Mutating a minibinder against a DUF1273 protein

The target is a DUF1273 domain-containing protein from Anaeromassilibacillus.

Target sequence: MRAGQKGHYKNCCFMGHRDAPDGLYPLLRKEVERHILQCGVNRFFVGTYGNFDRMAASVLGEIKARYPHIRFYQMLAYPPEQEWMELPPGCERAVYPKKLARVPEKAAIPVLNRMVVDASDYVIAYVYRVSNGAYQTWKYARLREQRGLLCINNLAEF

Starting binder: MSRLYRFRGAEVSDEFDAIAFIEIVDYIVDREGITIEEAEEEFIRLYENGNIDELRRILERARA

Predicted structure:
């Protein structure tokens, strides 16, 4: 019976400034691979809001050729405009939490990000300055790390 | 190359958030050895038939 095994998934999400440079790609790929091999991460949640999220989806699509067991999901703060939408290569699906329809439009992304952090064992971050975006989610993740609930790897220095 | 994805069931329900949906679907994939698409169809069938308690039990096992 397979059902006796708990927690066979280890989840990782991403948070980074919208202006993350393209040159970060090789470091991000290395860190994603390290999380797969050394932390046992096998499920990833990726946002759609900025260059760091775009790079993360690209890295995961590339790396899945070497690690076909991993899965990644695109998390949406807003419903797609069409029933049919394009996914990043290798992405399992896009998912939109229905409850975000009842949240003020300005709060949808922060609320989604907190939901995703709450479900994550690991965070790969690119946060180097105080801001209203990724820094706020990173602060929330830090509180959970202090409680031993997740582990953050920040690719940047303040 | 990007793959077109039919967006169905992704909003899922008042009873299950997006993370719970992902967890249930992945658990069904692993238990049954079926595709994610097939497991999503199973989730949708259970939900539309009103089998909410069974979906909750699956989620509990996925998280146990």
């Amino acid at each position: 019976m397979r059902a006796g095994q708990k927690g066979h998934y280890k989840n990782c999400c991403f948070m980074g400034h919208r202006d993350a440079p393209d040159g970060l790609y090789p470091l991000l790929r290395k860190e994603v691979e390290r999380h797969i091999l050394q932390c046992g991460v096998n499920r990833f949640f990726v946002g759609t809001y900025g260059n760091f999220d775009r790079m993360a989806a690209s890295v995961l699509g590339e790396i899945k050729a070497r690690y076909p067991h991993i899965r990644f999901y695109q998390m949406l703060a807003y419903p797609p405009e069409q029933e049919w939408m394009e996914l990043p290569p290798g992405c399992e699906r896009a998912v939109y939490p229905k409850k975000l329809a009842r949240v003020p439009e300005k709060a949808a992304i922060p609320v989604l990000n907190r939901m995703v952090v709450d479900a994550s064992d690991y965070v790969i971050a690119y946060v180097y300055r105080v801001s209203n975006g990724a820094y706020q989610t990173w602060k929330y993740a830090r509180l959970r790390e202090q409680r031993g609930l997740l582990c953050i790897n920040n690719l940047a220095e303040f | 190359m990007s793959r077109l994805y039919r967006f169905r069931g992704a909003e899922v329900s008042d009873e299950f958030d997006a993370i719970a949906f992902i967890e249930i679907v992945d658990y069904i994939v692993d238990r049954e050895g079926i595709t994610i698409e097939e497991a999503e169809e199973e989730f949708i069938r259970l939900y539309e038939n009103g089998n909410i308690d069974e979906l909750r039990r699956i989620l509990e096992r996925a998280r146990a």

All structures and outcomes here are computed predictions, and no binding has been measured.

1. The first mutant carries R6->Q, F7->Y and E23->K. In the binder's first helix, R6 rests on target W84 and forms a salt bridge with E83, while F7 lies against target P80 and Y96. E23, in the second helix, grazes target R43. The set is predicted to diminish binding. Y7 adds a hydrogen bond to the target's Y96 backbone, but Q6 gives up the salt bridge and binder Y5 loses its hydrogen bond to target R93. These losses may contribute, though no single mutation can be blamed.

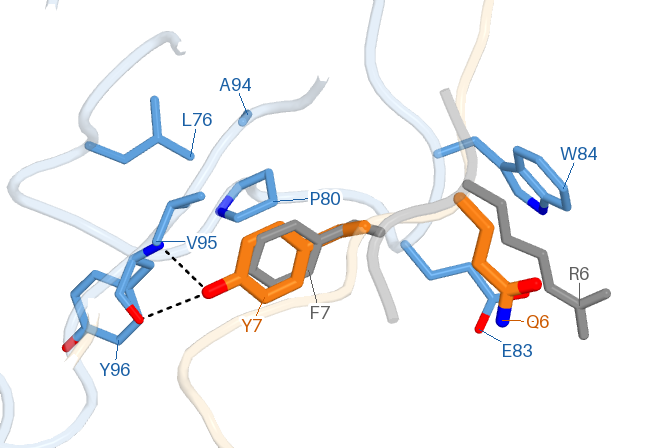
F7->Y and R6->Q near target P80, E83, W84 and Y96, with old side chains in gray, new ones in orange and target residues in blue. Throughout, dashed lines are the polar contacts of just the one model drawn; the text follows the consensus of the predictions, so the two can differ.

2. Next come I19->Y and R63->W. Binder I19, in the second helix, sits against target F45 and A119, whereas R63 has no lasting contact. The pair is predicted to destabilize the complex severely. The binder cannot be placed reliably, so there are no new contacts to read. Tyrosine may be too bulky or polar for the hydrophobic patch that isoleucine occupies.

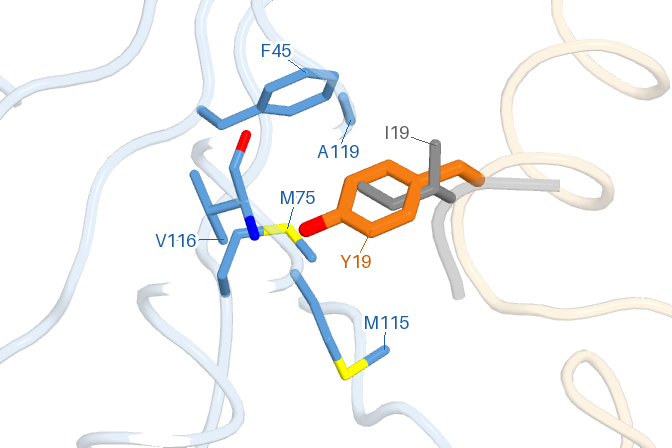
I19->Y beside target F45, M75 and A119.

3. M1->W and D17->L alter binder loop residues that only brush target P89 and M115, respectively. Predicted binding is greatly diminished, and no dependable arrangement of the two chains emerges. Such light original contacts do not explain so large an effect.

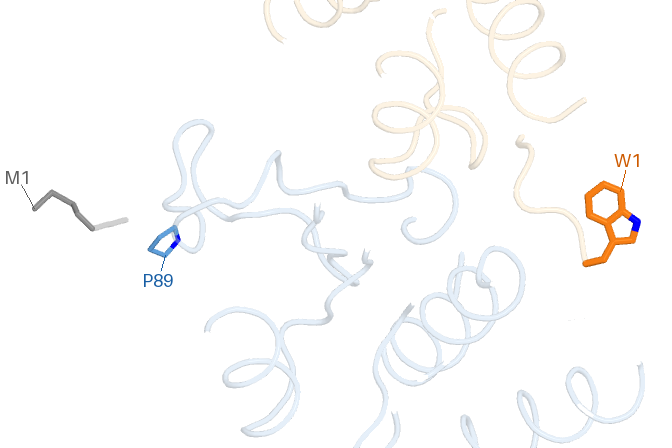
M1->W near target P89, with the mutant overlaid on the earlier design's pose.

4. This mutant combines Y5->W, R6->L and A64->Q. Binder Y5 touches target M85, L87 and R93, R6 pairs with target E83, and the binder's terminal A64 has no steady partner. Predicted binding is essentially unchanged, so the starting design remains the current lead. W5 and L6 merely skim the target, and the backbone hydrogen bonds to target E83, M85 and L87 disappear. The first helix's original contacts, including the R6 salt bridge, therefore seem dispensable.

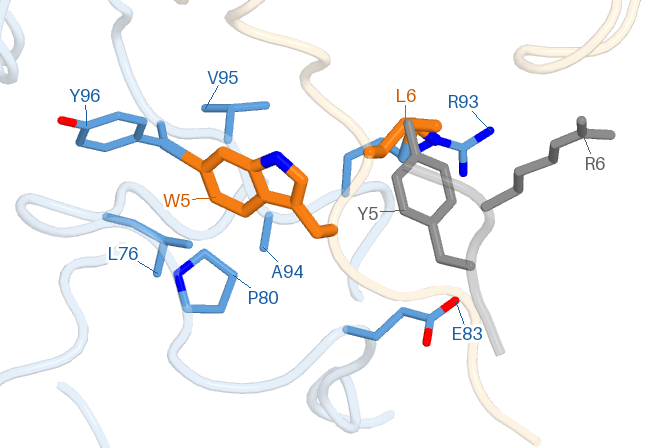
Y5->W and R6->L near target E83, R93 and A94, with the old binder overlaid on the new pose.

5. E11->W and D30->L replace two acidic binder residues. E11 grazes target K98, while D30, in the second helix, hydrogen-bonds to target Y9 and forms a salt bridge with R71. The mutant is predicted to diminish binding sharply. L30 still leans on target Y9 but can make neither polar interaction, and W11 finds no steady partner. The binder also shifts, losing contacts with target M85 through L87. Removing a counter-charge for target R71 is a plausible cause.

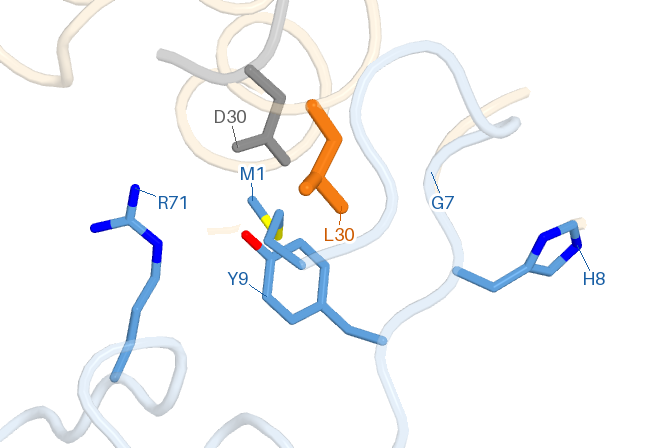
D30->L beside target Y9 and R71.

6. A18->Y is paired with D26->K. The binder's loop residue A18 rests on target P97. D26, in the second helix, forms salt bridges with target R43 and R71 and a hydrogen bond with Y73. The prediction is a strongly destabilized complex, with no trustworthy placement of the binder. Lysine between two arginines probably turns attraction into repulsion, although crowding by Y18 could also matter.

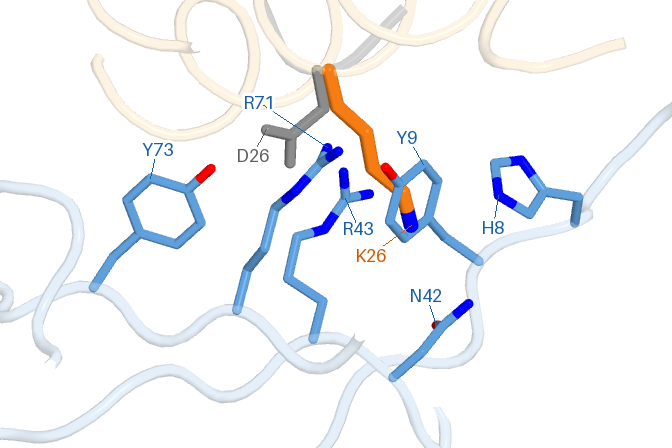
D26->K among target R43, R71 and Y73, with the mutant overlaid on the earlier design's pose.

7. The next mutations are A10->G and I36->H. Binder A10 brushes target Y96, and I36, in the third helix, sits loosely by target R71, Y73, E92 and R93. Together they are predicted to stabilize the complex, and this mutant becomes the current lead. H36 settles against target R71 and E92 and hydrogen-bonds to Y73 and E92. Next to G10, binder E11 gains a backbone hydrogen bond with target Y96. Histidine likely suits its polar surroundings better than isoleucine, and glycine may let the backbone adjust.

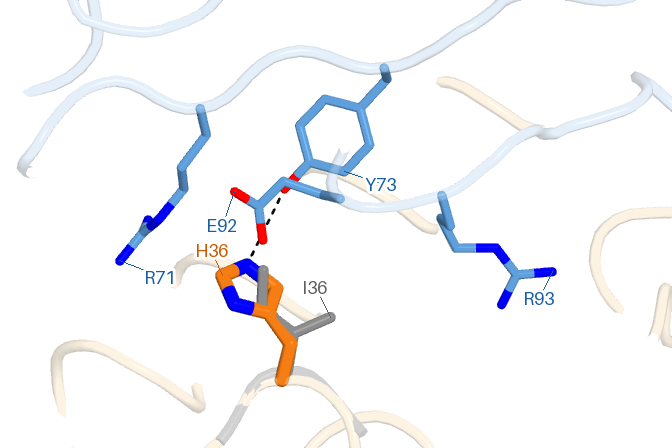
I36->H beside target R71, Y73, E92 and R93.

8. The current lead receives Y5->F, A18->S and A64->E. Binder Y5 lies on target M85, L87 and R93 and hydrogen-bonds to R93, A18 touches target V95 and P97, and A64 has no lasting contact. Predicted stability stays about level, and the mutations are not kept. F5 and S18 preserve the packing, and E64 skims target G7 and H8. The hydrogen bond to R93 goes, as does the one between binder E11 and target Y96, suggesting that neither is essential.

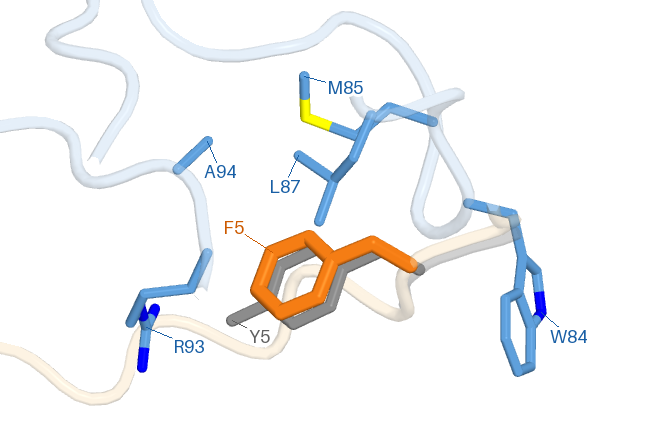
Y5->F near target M85, L87 and R93.

9. V12->N and R45->E change a loop residue and a third-helix residue of the binder, neither in steady contact with the target. They are predicted to leave binding much as it is, so the current lead stands. Neither new side chain engages the target. The binder shifts, trading contacts such as F7 on target P80 for others such as D17 on target P97, and these exchanges may cancel out.

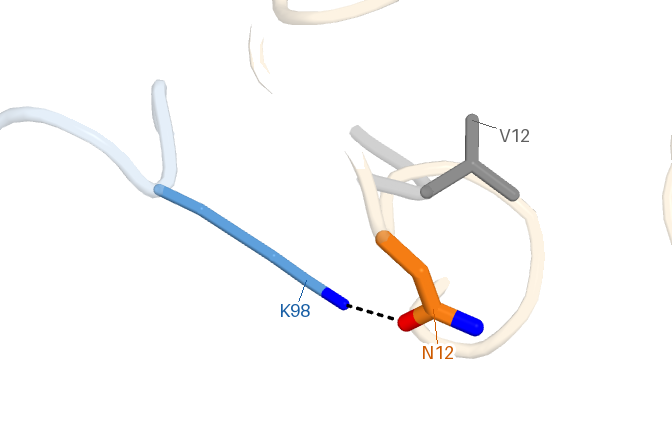
V12->N near target K98.

10. This mutant carries S2->V, D26->L and A62->Y. Binder S2 touches target E86, D26 bridges target R43 and R71, and A62 grazes target Y9. The combination is predicted to destabilize the complex greatly, leaving the binder's position uncertain. Leucine, like lysine in mutant 6, cannot pair with the arginines. Both results point to a need for negative charge at position 26, though neither tests it alone.

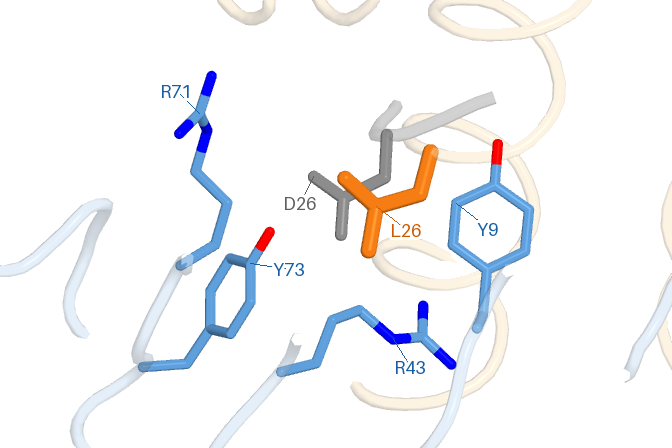
D26->L among target Y9, R43, R71 and Y73.

11. R8->L and G9->Y, both in the first helix, accompany R45->E. None of these binder positions has a steady target partner. The mutations are predicted to boost binding, and all three enter the current lead. L8 lies against target R93, while binder Y9 covers target P80, A94 and Y96 and hydrogen-bonds to the A94 backbone. The binder shifts, releasing target E86 and L87 as its F7 backbone bonds to target K98. The added packing is the likely source of the gain, since E45 still makes no steady contact.

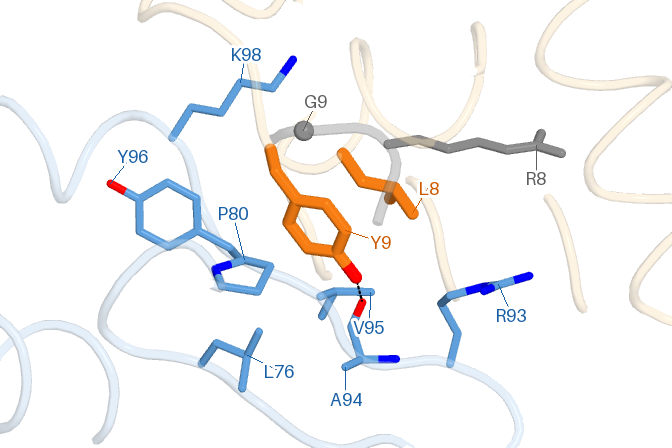
G9->Y and R8->L near target P80, R93, A94 and Y96.

12. Next are S13->R, E23->Y and D26->Q. Binder S13 has no lasting contact, E23 brushes target R43, and D26 holds target R43, R71 and Y73. This set is predicted to diminish binding. Q26 hydrogen-bonds to target R43 and Y73 but forms no salt bridges. Y23 rests on target R43 and bonds to N11, while binder I19 comes away from target F45. Neutral hydrogen bonds appear to be an incomplete substitute for aspartate's charge.

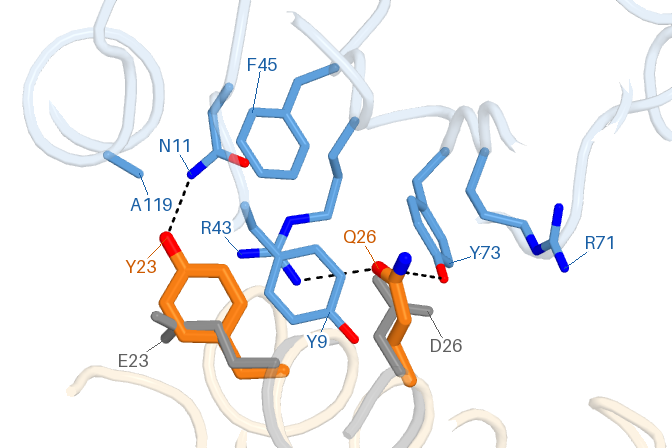
D26->Q and E23->Y near target N11, R43, R71 and Y73.

13. Y5->Q, S13->E and E23->Q follow. In the current lead, Y5 now lies against target E83, S13 has no steady partner and E23 grazes target R43. The predicted effect is to destabilize the complex. The new side chains make much the same contacts as the old, so the cause is unclear. Elsewhere, binder Y9 loses its packing with target A94, and A18 with target V95, which may outweigh gains such as a salt bridge from binder D14 to target R102.

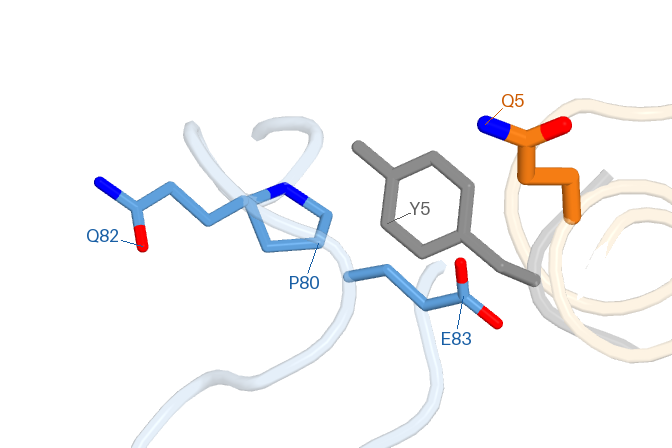
Y5->Q near target P80, Q82 and E83.

14. Y5->E is combined with H36->Y. Binder Y5 rests on target E83, while H36 hydrogen-bonds to target Y73 and touches E92. Binding is predicted to diminish steeply. E5 puts a negative charge close to target E83, Y36 makes only glancing contact, and the shifted binder loses the hold of its Y9 on target A94. Charge repulsion and a poorly fitting larger ring could both contribute.

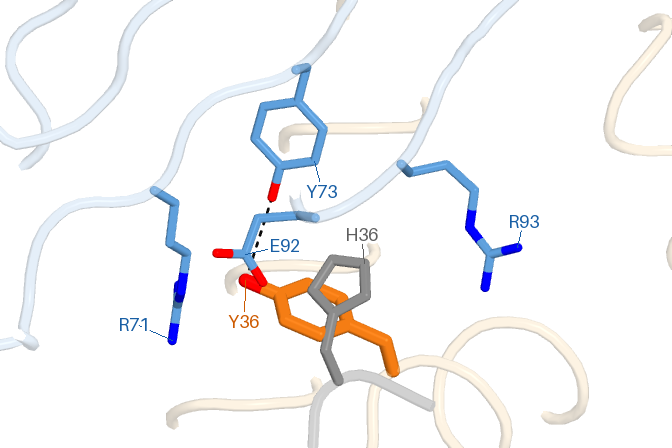
H36->Y beside target Y73, E92 and R93.

15. This mutant introduces L4->V, I22->E and H36->D. Binder L4 brushes target R93, and H36 engages target Y73 and E92. I22, in the second helix, nestles among target R43, F45, Y73, M75 and V95. The mutations are predicted to destabilize the complex drastically, and no reliable bound structure results. Likely reasons are the cost of burying E22 in a mostly hydrophobic patch and repulsion between D36 and target E92.

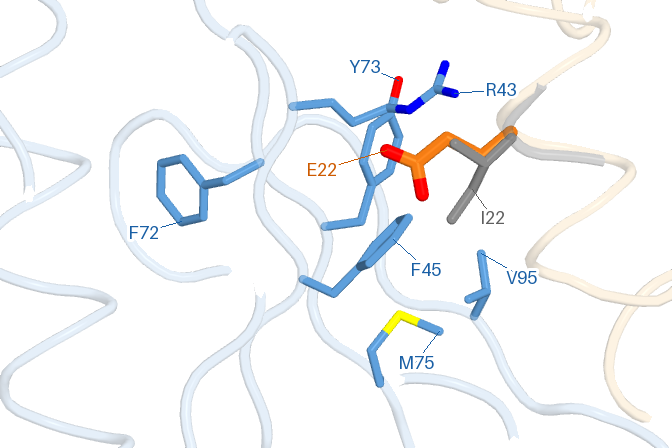
I22->E among target F45, Y73, M75 and V95, with the mutant overlaid on the earlier design's pose.

16. V12->N returns, this time with S13->Q. In this binder loop, V12 now skims target K98 and R102, while S13 has no steady contact. The pair is predicted to stabilize the complex and joins the current lead. N12 hydrogen-bonds to target R102, Q13 grazes K98, and binder D17 gains a salt bridge with K98 and a hydrogen bond to its backbone. N12 has no partner in mutant 9, so its role here may depend on the shift in mutant 11 or on Q13.

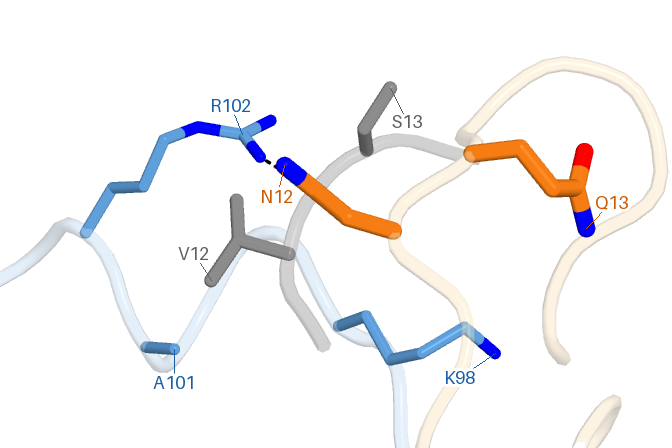
V12->N and S13->Q near target K98, A101 and R102.

17. I22->V and Y27->S shrink two side chains in the binder's second helix. I22 contacts target R43, F45, Y73 and V95, and Y27 lies on target A3 and G4. Predicted binding hardly moves, and the current lead is retained. V22 keeps all its partners except F45, S27 only brushes target Y9, and binder N12 and Q13 gain contacts with target K98 and K99. A smaller side chain seems acceptable at position 22 if it stays hydrophobic.

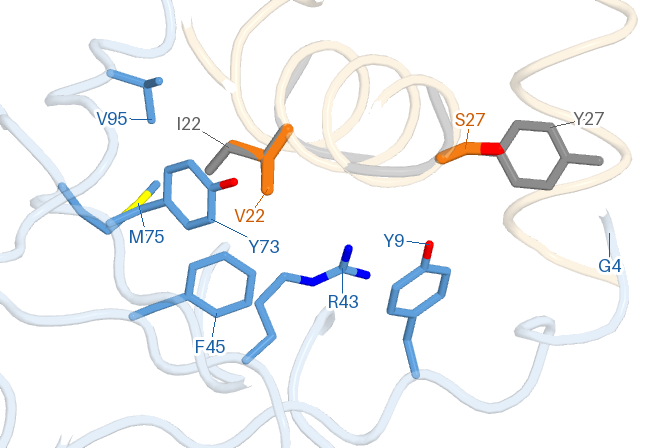
I22->V and Y27->S near target G4, Y9, R43, F45, Y73 and V95.

The best design overall is mutant 16, which carries R8->L, G9->Y, A10->G, V12->N, S13->Q, I36->H and R45->E. Together these are predicted to boost binding greatly over the starting design, and the interface is modelled with confidence.

Final binder: MSRLYRFLYGENQDEFDAIAFIEIVDYIVDREGITHEEAEEEFIELYENGNIDELRRILERARA

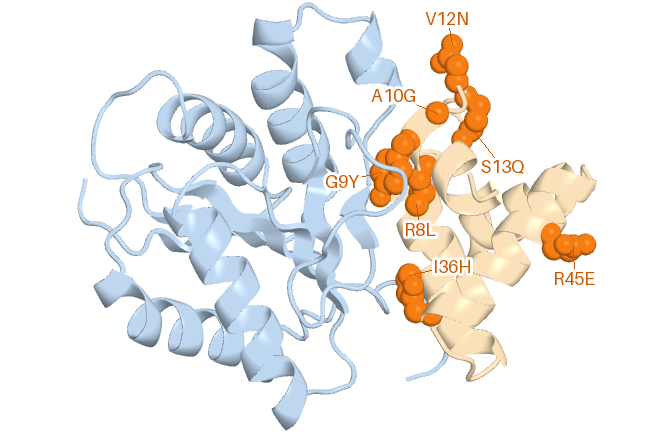
The whole final complex, with the target in pale blue, the binder in pale orange and side chains that differ from the start as orange spheres.

For this target, the predictions favor a second helix that is hydrophobic at one end and acidic further along. Binder positions 19 and 22 suit branched aliphatic side chains, facing the patch around target F45, Y73, V95 and A119. Positions 26 and 30 suit aspartate, with both pairing with target R71 and D26 also reaching R43. In the third helix, histidine at 36 fits target Y73 and E92, while binder E40, never varied, pairs with target R93.

Around that core, the predictions favor leucine at binder position 8 against target R93, tyrosine at 9 against target P80, A94 and Y96, and a polar loop whose N12, D14 and D17 meet target K98 and R102. They disfavor mutants that remove the acids at binder positions 17, 26 or 30, put tyrosine at 19, bury a charge at 22, exchange H36 for tyrosine or aspartate, or bring an acid close to target E83. Because every mutant changes several residues, each of these preferences remains an inference.